A binder for a polar protein surface faces a chemical problem: charged and hydrogen-bonding groups are already well served by water. Covering them pays only if the binder supplies replacement partners, or buries enough nonpolar surface to offset the cost. The target here was a LytR/AlgR family response regulator from Clostridium, possibly a single domain of it, and the binder was a 75-residue miniprotein.

Target sequence: MKILIEESPDNDDAELIIKCKSVNDEIQRIIDFIKLSDEKIIGFLNGDSYVVDPIKILYFESVDKKTFMYTEDKVYEISLRLYELEKKMSKYDFFRSSKSTIINISRIKKLSHKFNGKLEATLDNNEKILISRQYVSVIKEILGF

Starting binder: QTARERLRLLLRQVRRFIRRLLEEGKGSDKQLRKLLRLASSIQDALDDDEEGNVSEEEYQEFIEEFDAVVEEIQQ

The two are predicted to dock like this:
Amino acid sequence: MKILIEESPDNDDAELIIKCKSVNDEIQRIIDFIKLSDEKIIGFLNGDSYVVDPIKILYFESVDKKTFMYTEDKVYEISLRLYELEKKMSKYDFFRSSKSTIINISRIKKLSHKFNGKLEATLDNNEKILISRQYVSVIKEILGF
Amino acid sequence: QTARERLRLLLRQVRRFIRRLLEEGKGSDKQLRKLLRLASSIQDALDDDEEGNVSEEEYQEFIEEFDAVVEEIQQ
């Protein structure tokens, strides 16, 4: 396998181009590794580390200077701050809903108007998260309202 | 004392209770999730740009939620 690397100040993002006759198991494993490395979030629970698939994440919250990651049935502590998560997860539909919360838009089943110009997101597990007033215009733009 | 000032005091109480639970290893994952969500919701209410956004009704809903979880854990 030949590897060609082209560095330039004009390259804002890295590109991986695989030229092959067909995608075999070896090539597929390389693709899967790149996806896992770019997408993995490490959650800490009870002294153990877990690799969590972003599709399973409902939301992140900052509480008392710690960051928590919520799946349907577990809460993990993570080492990333919300602003780092926004950048790392930019390929996914995660949205900053307040100073303290990032929600997974793909897990929203319903948006409702609430008092004081806020929105309420009902997630597909029926949890409800308020979207702070200053972020309401942003989610409306994202969703095309 | 305003609803906003009472809400700040409540947030301190919620955070202190969460720290105690984590130190003592008490509370279920579901109960901890409720408390973390409550603390985040209170903080967001306090961070709202509009002066006077915290209503007495909103404060009472937060404190009722806190009291319910505390009672559940202490049983």

All structures and binding outcomes described here were computed by a prediction model, not measured.

## Step 1: R19E and S40R

R19E reversed a charge in the binder's first helix, and S40R enlarged a side chain in its second. The starting design had no reliable placement on the target, so neither old residue had known partners. The pair probably made a worse binder. Its placement was also uncertain, leaving no contacts to explain why.

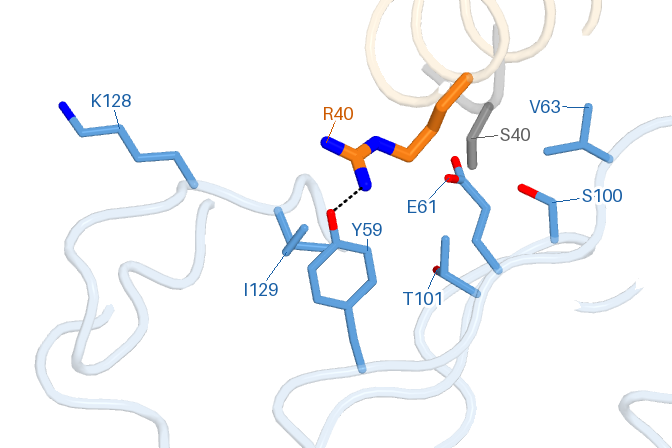
S40R near target Glu61, Ser100 and Thr101, with the old side chain gray, the new one orange and target residues blue. Throughout, dashed lines are the polar contacts of just the one model drawn; the text counts only contacts that most of the models share.

## Step 2: D29Y and A39Q

D29Y put an aromatic ring in the binder's loop, and A39Q added an amide to helix 2, both at positions without established contacts. The variant was predicted to engage the target less strongly than the starting design. No clear binding mode emerged, and the two effects could not be separated.

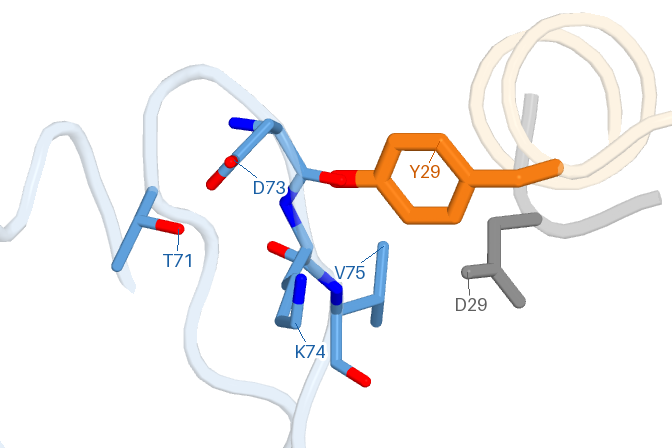
D29Y near target Asp73, Lys74 and Val75.

## Step 3: L36F

L36F replaced a helix 2 leucine, whose partners were unknown, with a larger, flat side chain. With it included, the binder was expected to underperform the starting design. The model again could not place it, so the cause remained open.

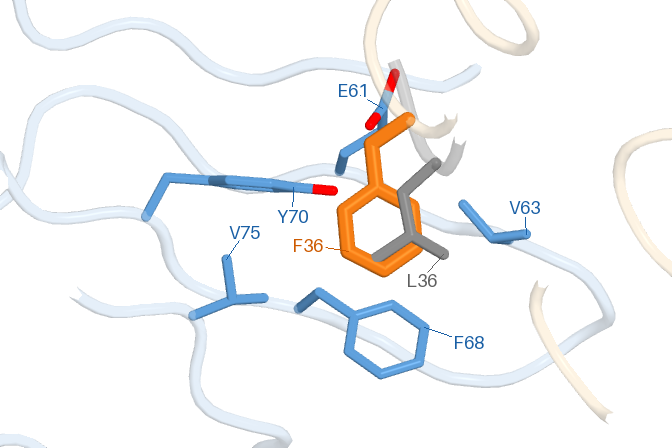
L36F near target Val63, Phe68 and Tyr70.

## Step 4: D29S and R37Y

D29S and R37Y removed a negative charge from the loop and a positive one from helix 2, neither with an assigned partner. Together they made predicted binding worse. There was still no dependable interface to interpret, and the starting design stayed.

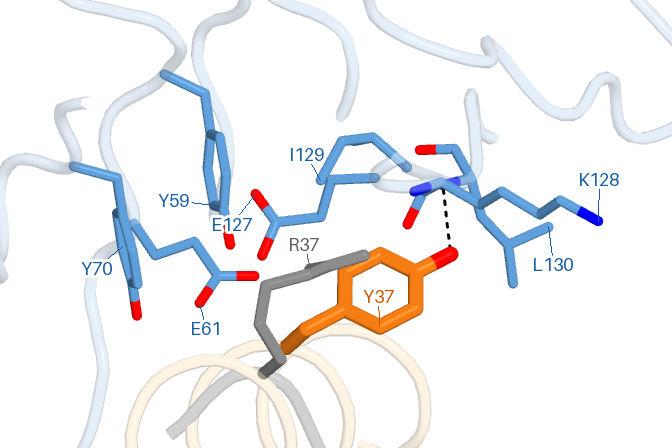
R37Y near target Tyr59, Glu61 and Lys128.

## Step 5: R15H

R15H exchanged a long, charged side chain in helix 1, with no defined contacts, for a compact ring. Applied to this binder, it was predicted to be highly beneficial, and the variant became the best design so far.

The binder now had a definite position, with His15 resting against target Asp64 and helix 2 lying across the target's strands. Charge did not explain the gain, since arginine would ordinarily suit an aspartate. Perhaps the shorter histidine fitted more easily.

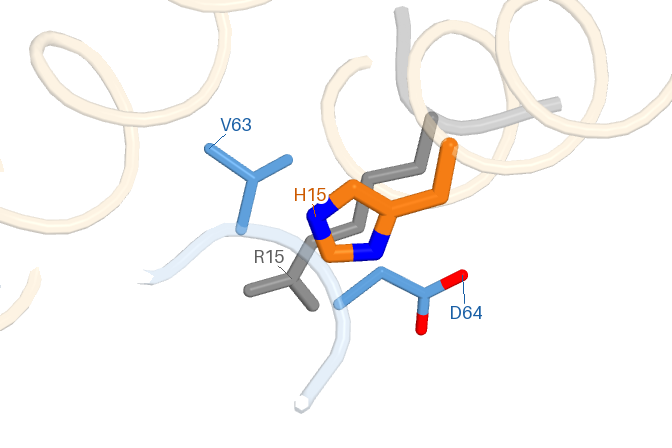
R15H beside target Val63 and Asp64.

## Step 6: R33H

R33H made the same exchange in helix 2. Binder Arg33 had lain against target Tyr70 and Val75, hydrogen-bonded to the Thr71 backbone and formed a salt bridge with Glu127. According to the prediction, the mutation made the binder much worse at holding the target.

The defined placement disappeared. Arginine offers both a nonpolar stem and a charged tip, and histidine probably lacked the reach and charge to serve all these partners.

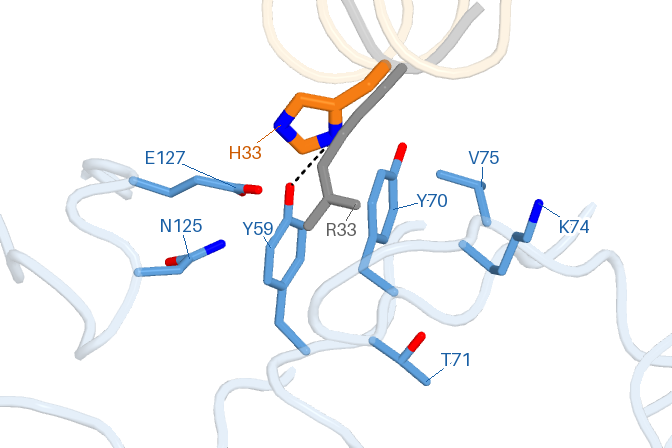
R33H near target Tyr70, Thr71, Val75 and Glu127.

## Step 7: R37V and D48Q

R37V and D48Q neutralized two helix 2 residues. Arg37 had touched target Tyr59, paired with Glu61 and hydrogen-bonded to the Lys128 backbone. Asp48 had paired with target Lys118 and hydrogen-bonded to Ser132. The result was probably a far worse binder, and it could not be placed reliably. Losing two salt bridges was a plausible cause, though neither mutation could be singled out.

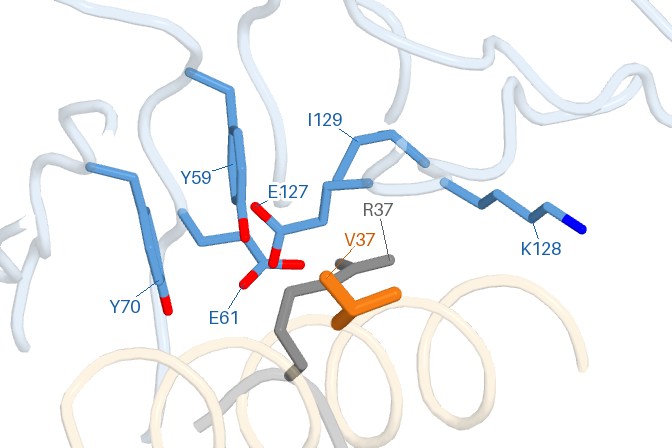
R37V near target Tyr59, Glu61 and Lys128.

## Step 8: A39N

A39N altered a helix 2 alanine that only grazed target Val63. In the model, this variant engaged the target far less strongly than the best design so far, and had no settled position. So faint a contact hardly explained the loss. Asparagine may have weakened the helix or crowded a polar group against the valine.

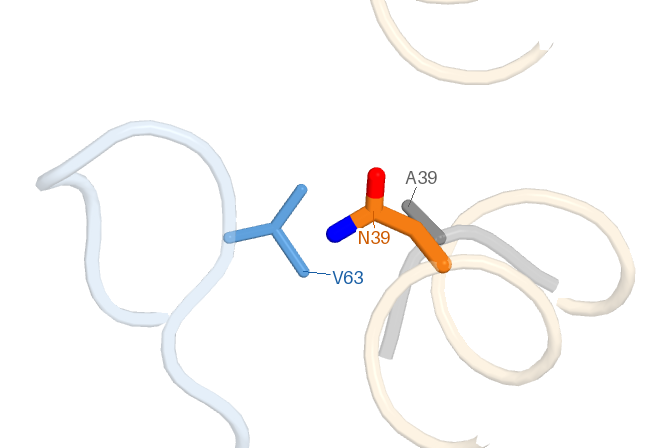
A39N beside target Val63.

## Step 9: L36M

L36M changed the binder leucine that sat on target Val63, Phe68 and Tyr70. Carrying methionine, the binder was expected to fall far behind the best design so far, and its placement became uncertain. Since phenylalanine had also fared worse in step 3, this hydrophobic patch seemed to need leucine's branched shape as well as its oiliness.

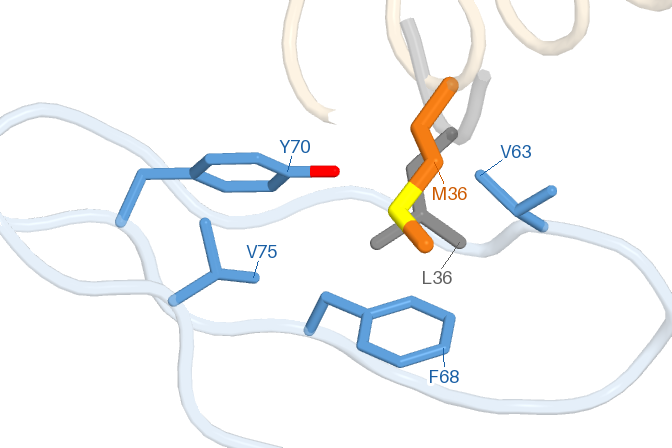
L36M among target Val63, Phe68, Tyr70 and Val75.

## Step 10: R37Y

R37Y returned alone, replacing the arginine that met target Tyr59, Glu61 and the Lys128 backbone. It made predicted binding much worse, leaving no trustworthy interface. Tyrosine can pack and donate a hydrogen bond, but it cannot form a salt bridge, which suggested that bulk was no substitute for arginine's charged tip.

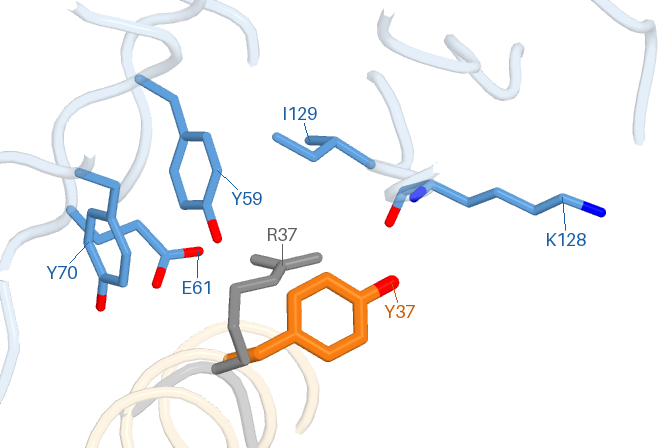
R37Y laid onto the earlier design's pose, near target Tyr59, Glu61 and Lys128.

## Step 11: S28D

S28D added a negative charge at a binder loop position with no consistent target contact. It was predicted to be beneficial and was carried forward alongside R15H. Asp28 had no lasting partner on the target either, so contacts did not account for the gain. It may have steadied the turn into helix 2, since aspartate suits the start of a helix.

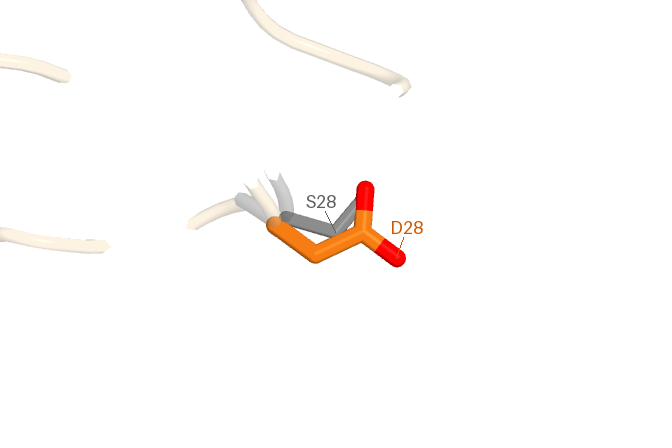
S28D, with no target residue close enough to be drawn.

## Step 12: D44F

D44F replaced a helix 2 aspartate that had hydrogen-bonded to target Ser98 and Ser100. According to the prediction, it made the binder better at holding the target, and it was kept.

Phe44 settled against target Ser98, Lys118, Leu130, Ile131 and Ser132. Elsewhere, binder Ser40 lost its contacts with Glu61 and Thr101, and Asp48 lost its bond to Ser132. Covering the nonpolar surface around Leu130 probably outweighed these losses, while also sparing a carboxylate the cost of leaving water.

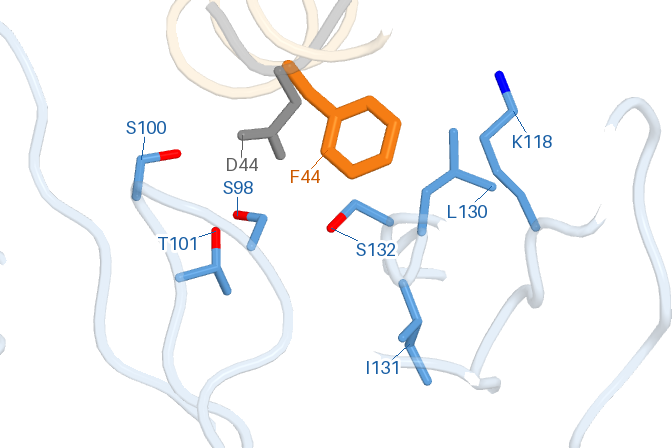
D44F among target Ser98, Lys118, Leu130 and Ser132.

## Step 13: R37K

R37K kept the positive charge of binder Arg37, which now lay against target Tyr59 and Tyr70 while bonding to Glu61 and the Lys128 backbone. This was probably a worse binder.

Lys37 merely brushed Glu127 and Lys128, without the salt bridge or backbone bond. Charge alone was apparently insufficient: arginine's flat guanidinium group can donate hydrogen bonds in several directions while lying against aromatic rings.

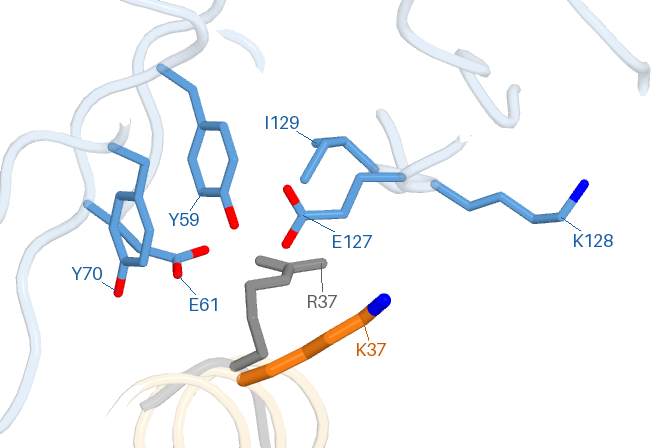
R37K near target Tyr59, Glu61, Glu127 and Lys128.

## Step 14: H15R and R37L

H15R restored the original residue where histidine had touched target Asp64, and R37L put a hydrocarbon in place of the arginine paired with Glu61. The variant was predicted to engage the target far less strongly than the best design so far, and its defined position vanished. Earlier steps gave reason to suspect both mutations, but their shares were unknown.

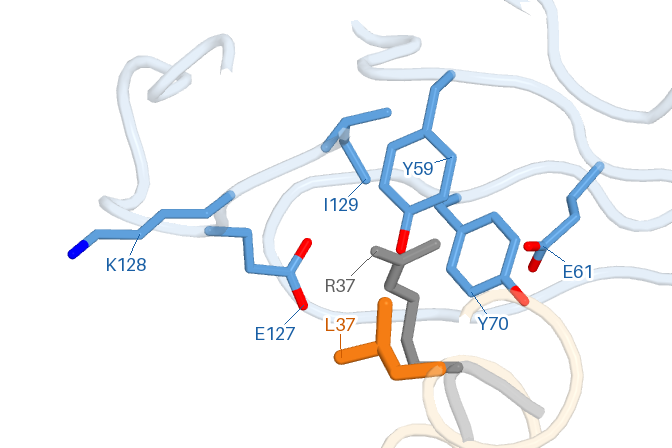
R37L near target Tyr59, Glu61 and Tyr70.

## Step 15: L32F and D48E

L32F enlarged a helix 2 residue with no regular target contact, and D48E lengthened the acid paired with target Lys118. With both included, the binder was expected to outbind the best design so far, and both were retained.

Phe32 reached target Phe68. Glu48 still touched Lys118, but now formed its salt bridge with Arg133 and hydrogen-bonded to Ser132 and Arg133. In the binder's loop, the Gly25 and Gly27 backbones bonded to target Asn46, and Asp28 met Leu45. Binder Asp29 lost a salt bridge with Lys74, and Arg37 packed less closely on Glu61. Longer reach at both ends of helix 2 may have helped, though neither mutation was tested alone.

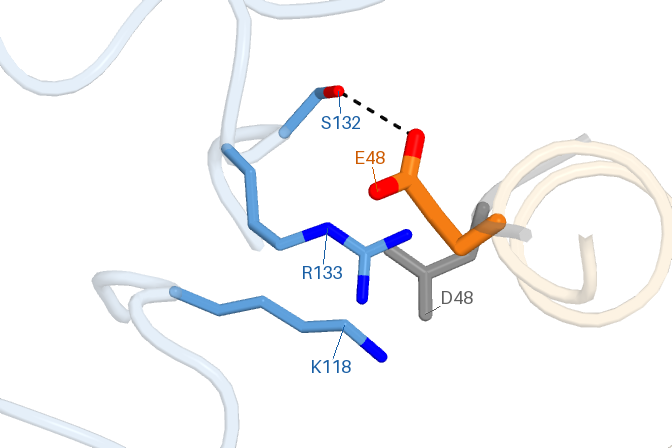
D48E near target Lys118, Ser132 and Arg133.

## Step 16: H15V

H15V placed a small, branched side chain where binder His15 touched target Asp64. It made predicted binding worse, so histidine stayed.

Val15 still touched Asp64, and binder Arg37 gained packing on Glu61 and Tyr70, so the contacts did not explain the decline. A compact polar ring may suit the aspartate better than either a hydrocarbon or a long arginine.

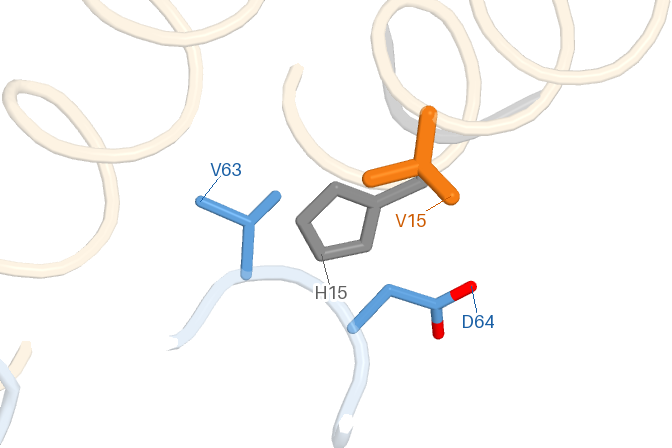
H15V beside target Val63 and Asp64.

## What the target wants

The best design overall came from step 15 and carried R15H, S28D, L32F, D44F and D48E. It was predicted to bind far better than the start, with a confidently modelled interface.

Final binder: QTARERLRLLLRQVHRFIRRLLEEGKGDDKQFRKLLRLASSIQFALDEDEEGNVSEEEYQEFIEEFDAVVEEIQQ

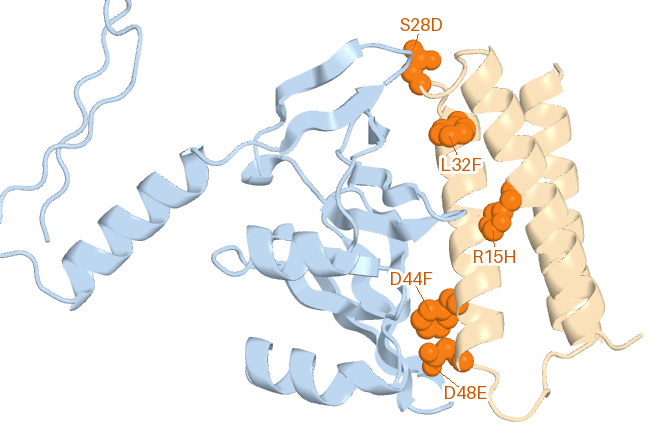
The final complex, with the target pale blue, the binder pale orange and side chains that differ from the start as orange spheres.

The predictions favored an interface carried mainly by binder helix 2. Its hydrophobic anchors were Leu36, on target Val63, Phe68, Tyr70 and Val75, and Phe44, around Leu130. Its charged anchors were Arg33 and Arg37, each pairing with a target glutamate while bonding to backbone. An aromatic ring at 32 and a longer acid at 48 were favored as a pair. Outside this helix, the model preferred histidine at 15, beside target Asp64, and aspartate at 28.

The predictions argued against replacing either anchoring arginine, even with lysine at 37, and against methionine at 36, asparagine at 39, and arginine or valine at 15. Keeping a side chain's charge or oiliness seemed insufficient unless its length and shape also fitted.